Our target was a lysozyme from Campylobacter: MSLKDSIKENEGFRDRAYKDTLGNDTIGYGFLVSALEDDELEFNGGFIEPMSEEIADKILDLKLEKLRIELLKKLSWISSLELSLQEALLEMAYQLGVPKMLGFKNTLECIRLGDFTQAIINLKASLWYKQTPKRVGNLIKALV

The starting design was a 63-residue minibinder: QPAENFTPEERIALIRLAWRDYKNNPGMSREEFRERIRALLLPDDPAVAALAREVDDELERLQ

Predicted starting complex, target first:
Amino acid sequence: MSLKDSIKENEGFRDRAYKDTLGNDTIGYGFLVSALEDDELEFNGGFIEPMSEEIADKILDLKLEKLRIELLKKLSWISSLELSLQEALLEMAYQLGVPKMLGFKNTLECIRLGDFTQAIINLKASLWYKQTPKRVGNLIKALV
Amino acid sequence: QPAENFTPEERIALIRLAWRDYKNNPGMSREEFRERIRALLLPDDPAVAALAREVDDELERLQ
């Protein structure tokens, strides 16, 4: 399953804005309306809705590219890892946001050093694993 | 400590992974590696114990 397929499966698709479980305006593949940028909205003629699946897919591609650039700026060593692990870390950043991901300091240091066993032990002990074991399971698979 | 909740099957997988990590990680000491195996050890489980002994034997051959 590709990174995009995983995100699409987890988020689902809506062509019009709706309130997520936290009350935030949301559209497409789980996009916060407040986080849609001008170059992303250009795919949709500058409008938020209606948003087709084709347009949402293009917006997701652009968001992932921006996220990859931001992630590598903060954690440049990720670019030397196996591609599957780079994608799993990008998925982590998509799910948590970069600031919250950076809070996993011990896990990230373990991955940087190639100590994947300790990274897995740390992940399985985390609140993130307790709350969303399937999502963390994708990263664990990439570390094995 | 954090490994206490792992099943024997998970411990076997983690011991194998720890051995791969040790061989690939030039900064890890023998003592650090032995502590990781010890933390994963389940002496009353024959398969875990046998794997831990096999890995220790291979470690000694790397001198």

Every structure and outcome here was computed, so what follows are predictions of binding, with no measurements behind them.

Let's begin with the site, a largely helical patch running from target Leu113 to Lys124, together with Leu143 and Val144. The binder laid its first helix across this patch, with further contacts from the neighbouring loops and its second helix. Each round made replacements in the running best, which at first was the starting design.

## Round 1: Phe6Leu

Binder Phe6, in the opening loop, rested against target Ile121 and Lys124. Phe6Leu was predicted to be deleterious and was dropped. No reliable pose emerged, but leucine probably covered that surface less well than the broad aromatic ring.

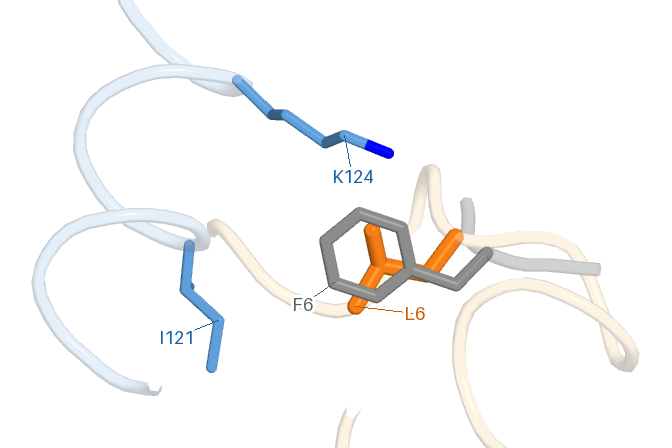
Phe6Leu beside target Ile121 and Lys124, with the old side chain gray, the new one orange and target residues blue. Only one of the repeated predictions is pictured each time, with dashes for its possible hydrogen bonds; the text follows the consensus of the predictions, so the two can differ.

## Round 2: Arg36Ser

On the binder's second helix, Arg36 formed a salt bridge with target Asp115. Arg36Ser came out behind in the prediction and could not be placed with confidence. A small polar serine may have given up the bridge while offering nothing in return.

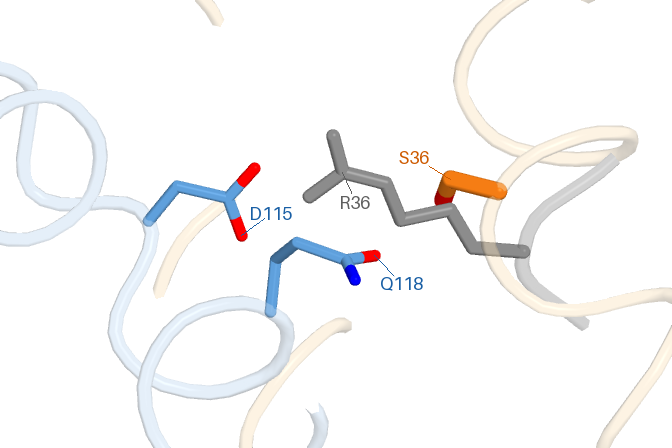
Arg36Ser laid onto the earlier pose, near target Asp115 and Gln118.

## Round 3: Leu17His

Leu17His changed a first-helix residue that touched target Phe116, Thr117 and Val144. It was predicted to be neutral, and leucine stayed. The binder adopted a different pose, however, with His17 against target Asp38 and Asp39 and hydrogen-bonded to Glu42. The tie therefore told us little about whether histidine suited the original, largely nonpolar spot.

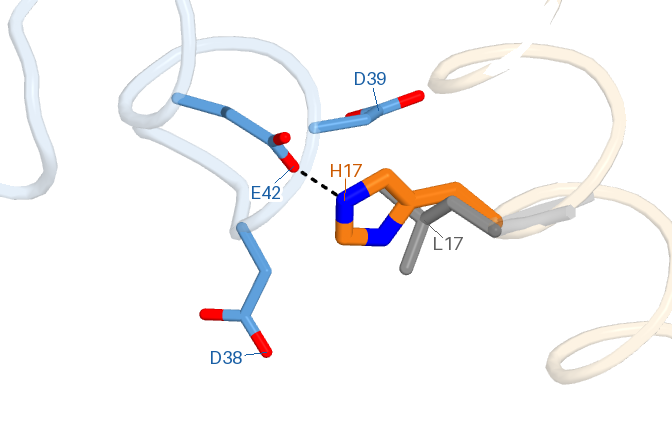
Leu17His near target Asp38, Asp39 and Glu42, with the old binder laid onto the new pose.

## Round 4: Leu17Phe

What about Leu17Phe, facing the same target Phe116, Thr117 and Val144? The prediction put it behind the running best, with no dependable pose. Being hydrophobic was apparently not enough, and the ring may have been too bulky.

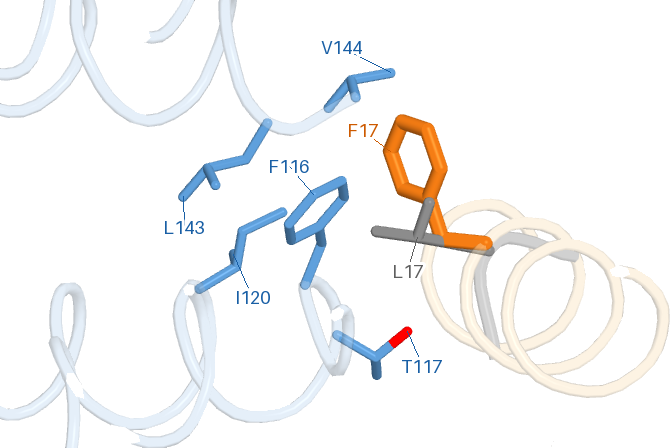
Leu17Phe laid onto the earlier pose, among target Phe116, Thr117, Ile120, Leu143 and Val144.

## Round 5: Asp21Lys

Binder Asp21 lay against target Asp115 and Phe116, bringing two negative charges close. It also hydrogen-bonded to the backbone of target Phe116 and Thr117 and to the Thr117 side chain. The charge reversal Asp21Lys was predicted to be deleterious, and its pose was uncertain. Lysine cannot accept hydrogen bonds as a carboxylate does, and those bonds likely mattered more than the repulsion.

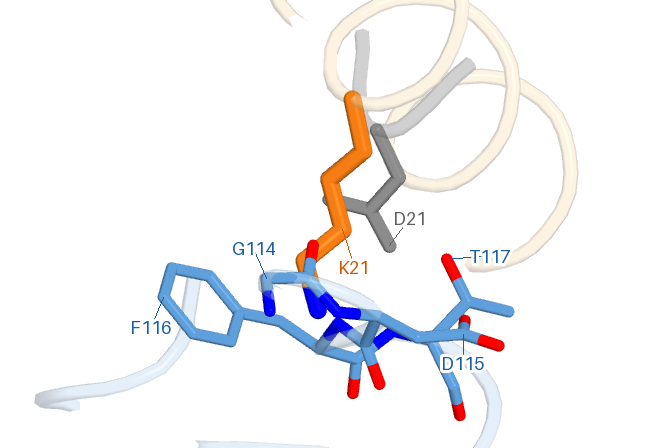
Asp21Lys laid onto the earlier pose, beside target Gly114, Asp115, Phe116 and Thr117.

## Round 6: Phe6Val and Arg36Val

Here Phe6Val replaced the ring lying on target Ile121 and Lys124, while Arg36Val removed the salt bridge to target Asp115. The pair came out behind in the prediction, so the starting design remained the running best. Lost contact at either position was plausible, but there was no trustworthy pose, and the two effects could not be separated.

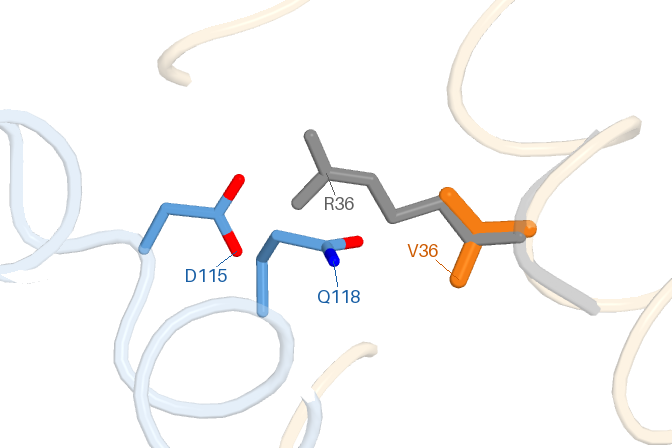
Arg36Val laid onto the earlier pose, near target Asp115 and Gln118.

## Round 7: Gln1Ser

Gln1Ser shortened the binder's first residue, which had no lasting contact with the target. It came out far ahead in the prediction and became the running best.

Ser1 made no lasting contact either. Elsewhere, binder Asn5 gained a backbone hydrogen bond to target Lys124, binder Phe6 reached target Ile120, and binder Met28 met target Asp115. The effect may have been indirect, though the contacts did not reveal how it arose.

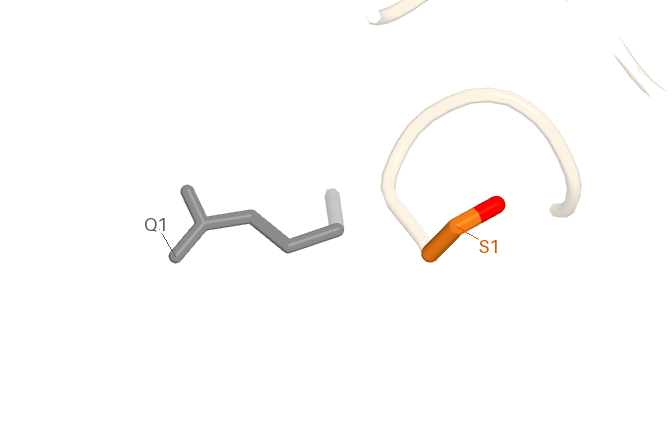
Gln1Ser, with no target residue near enough to draw.

## Round 8: Arg36Pro and Val48Ala

By now binder Arg36 touched target Asp115 and Gln118, forming a salt bridge with the former and a hydrogen bond with the latter. Arg36Pro came paired with Val48Ala, at a third-helix position without stable target contact. Together they were predicted to be beneficial, and both were carried forward.

Pro36 sat against target Thr117 and Gln118, while Ala48 stayed out of the interface. Proline often strains a helix, but its compact ring may have fitted this surface well. Neither replacement could be credited alone.

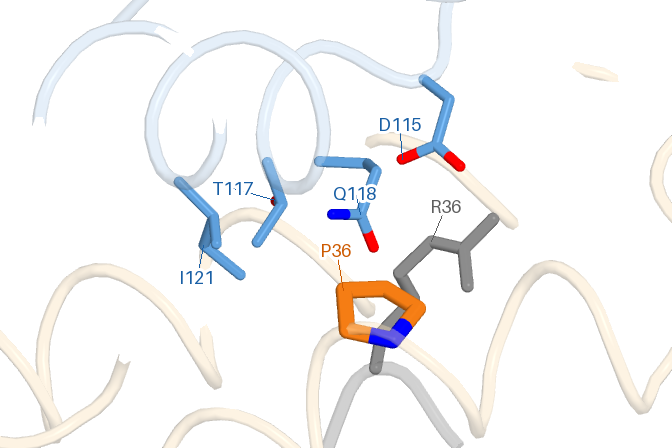
Arg36Pro with target Asp115, Thr117, Gln118 and Ile121.

## Round 9: Glu32Thr

Glu32, on the binder's second helix, only grazed target Asp115. Glu32Thr came out ahead in the prediction and joined the running best. Thr32 settled against Asp115, and binder Leu14 gained contact with target Thr117. A shorter, uncharged side chain could presumably approach the target's carboxylate without being repelled.

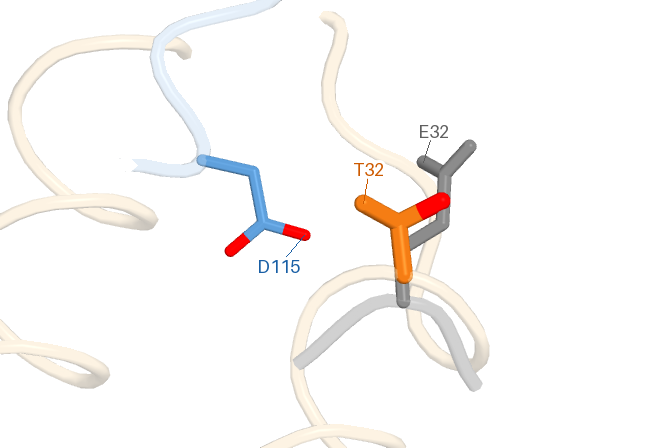
Glu32Thr beside target Asp115.

## Round 10: Asp21Lys and Asn25Tyr

Asp21Lys again replaced the hydrogen-bonding partner of target Phe116 and Thr117. This time it came with Asn25Tyr, at a binder loop residue bonded to the backbone of target Gly114. The combination was predicted to be strongly deleterious and yielded no convincing pose. Losing Asp21's bonds probably contributed, as in round 5, while the tyrosine's share remained unknown.

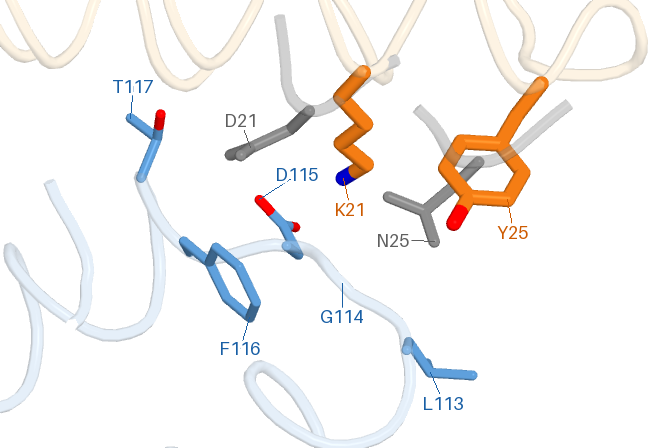
Asp21Lys and Asn25Tyr along target Leu113 to Thr117.

## Round 11: Glu10His and Glu35Ser

Next were Glu10His and Glu35Ser, at binder glutamates that brushed target Lys124 and Gln118, respectively. In the prediction, this variant came out far behind. His10 had no persistent target contact, and Ser35 still only skimmed Gln118. Such small changes in contact did not explain so large a drop.

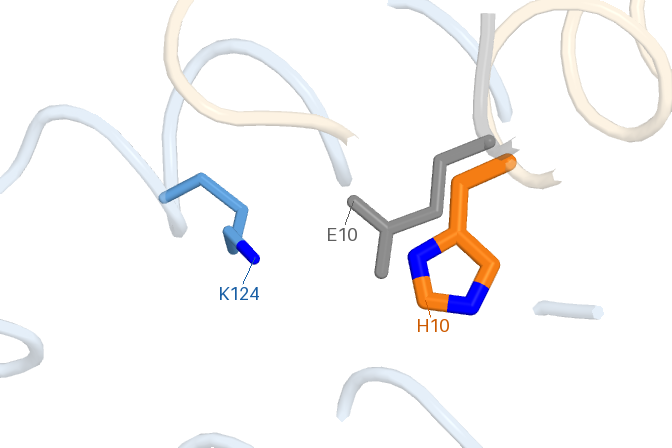
Glu10His near target Lys124.

## Round 12: Asp21Tyr

Asp21Tyr put an aromatic ring where the binder's carboxylate had bonded to target Phe116 and Thr117. It was predicted to be highly deleterious.

Tyr21 lay against target Leu113, Gly114 and Asp115 and bonded to the Leu113 backbone, while binder Leu14 gained a backbone hydrogen bond to target Thr117. But the aspartate's bonds were gone, as were the contacts of binder Leu17, Arg20 and Met28 with target Thr117, Leu143 and Asp115, respectively. The new contacts apparently could not make up for that network.

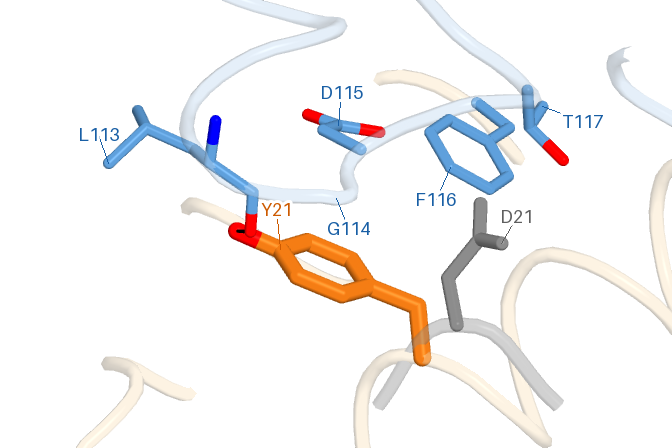
Asp21Tyr along target Leu113 to Thr117.

## Round 13: Pro36Lys

Binder Pro36 rested on target Thr117 and Gln118, and Pro36Lys returned a positive charge to that position. It came out behind in the prediction, so proline stayed.

Lys36 formed a salt bridge with target Asp115, and binder Asn25 bonded to the backbone of target Leu113. However, binder Leu17, Met28 and Leu40 lost touch with target Val144, Asp115 and Ile121, respectively. Close packing across the interface seemed to be worth more than the bridge.

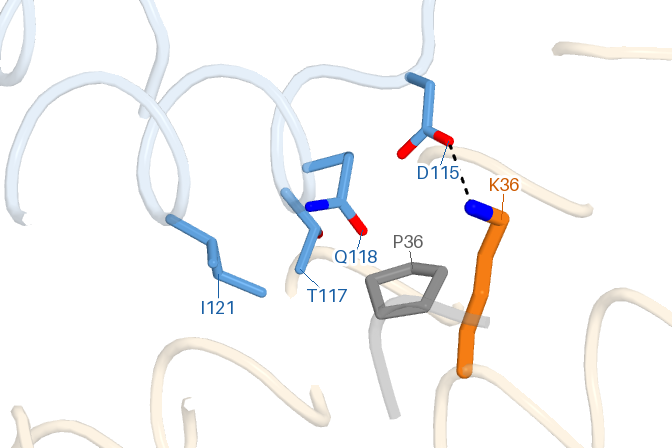
Pro36Lys with target Asp115, Thr117, Gln118 and Ile121.

## Round 14: Thr32Ile

Thr32Ile removed the hydroxyl from a binder residue lying against target Asp115. The replacement was predicted to be neutral and was not kept. Ile32 made the same contact, suggesting that an uncharged, branched side chain sufficed.

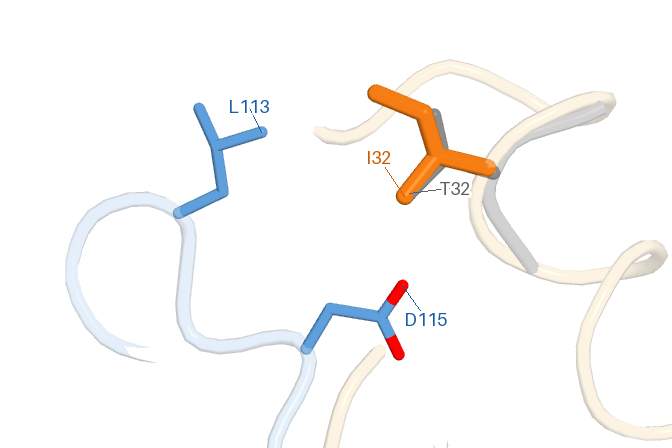
Thr32Ile near target Leu113 and Asp115.

## Round 15: Ala18Thr

In the binder's first helix, Ala18 touched target Thr117 and made a backbone hydrogen bond to it. Ala18Thr landed far behind the running best in the prediction. Thr18 still touched Thr117, but the hydrogen bond disappeared, as did binder Leu17's contact with that residue. The extra bulk likely held the helix away.

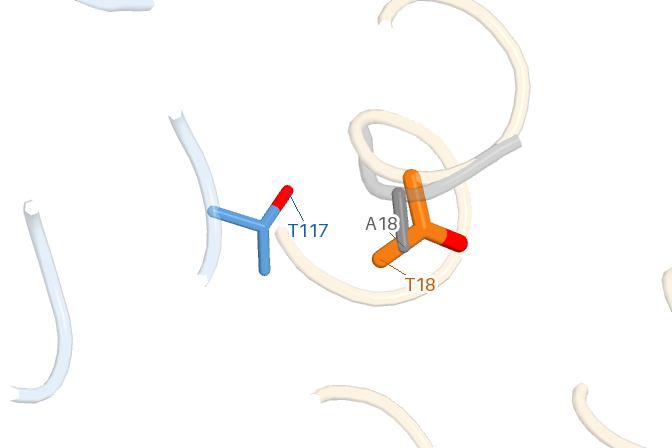
Ala18Thr beside target Thr117.

## Round 16: Pro8Glu

Pro8Glu added a charge early in the binder's first helix, where proline had no regular target contact. It was predicted to be neutral, leaving the running best unchanged. Glu8 did not engage the target either, which probably explained the tie.

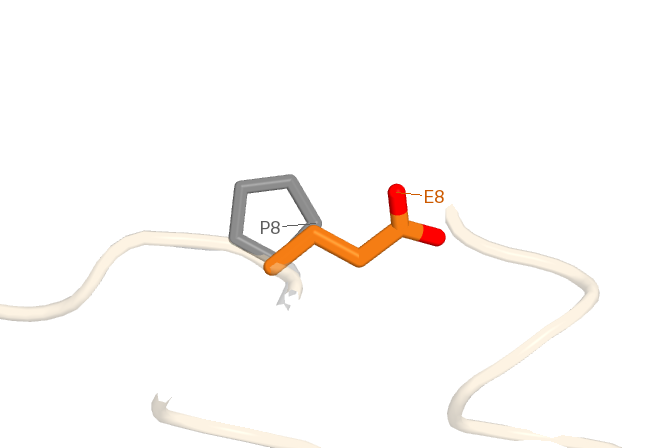
Pro8Glu, with no target residue near enough to draw.

## What the predictions favored

The overall best was the design from round 9, carrying Gln1Ser, Glu32Thr, Arg36Pro and Val48Ala. It came out far ahead of the start in the prediction, with a confidently modelled interface.

Its sequence was: SPAENFTPEERIALIRLAWRDYKNNPGMSRETFREPIRALLLPDDPAAAALAREVDDELERLQ

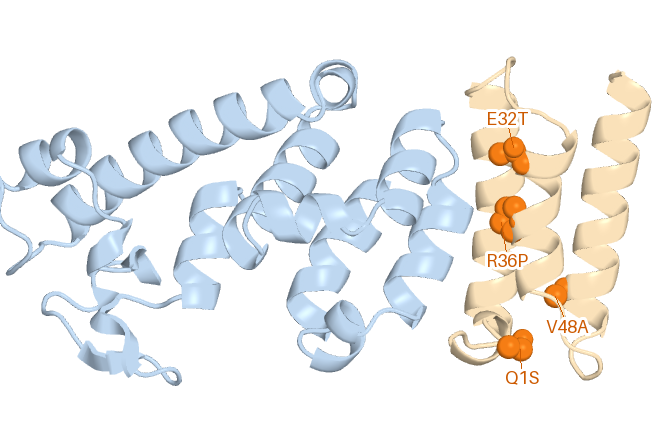
The final complex, with the target pale blue, the binder pale orange and side chains that differ from the start as orange spheres.

So what did this target want? At the centre, the predictions favored a close fit around target Thr117, with a small alanine at binder position 18 and a hydrogen-bonding aspartate at 21, despite the nearby target Asp115.

Around that centre they favored nonpolar packing: an aromatic ring at binder position 6 over target Ile120, Ile121 and Lys124, and leucine at 17 against target Thr117 and Val144. Binder Leu14 and Leu40 added packing, and Asn5, Arg20 and Asn25 added hydrogen bonds, though none of these was varied alone. On the binder's second helix, the preference was for uncharged threonine or isoleucine at 32, and for proline over lysine at 36. Serine at position 1 was strongly favored for reasons that stayed unclear.

The predictions argued against extra bulk at binder position 18, lysine or tyrosine at 21, phenylalanine at 17, a smaller side chain at 6, serine at 36, and replacing Glu10 and Glu35 together. Above all, they favored keeping the hydrogen bonds and close packing around target Thr117 over placing a lysine next to target Asp115.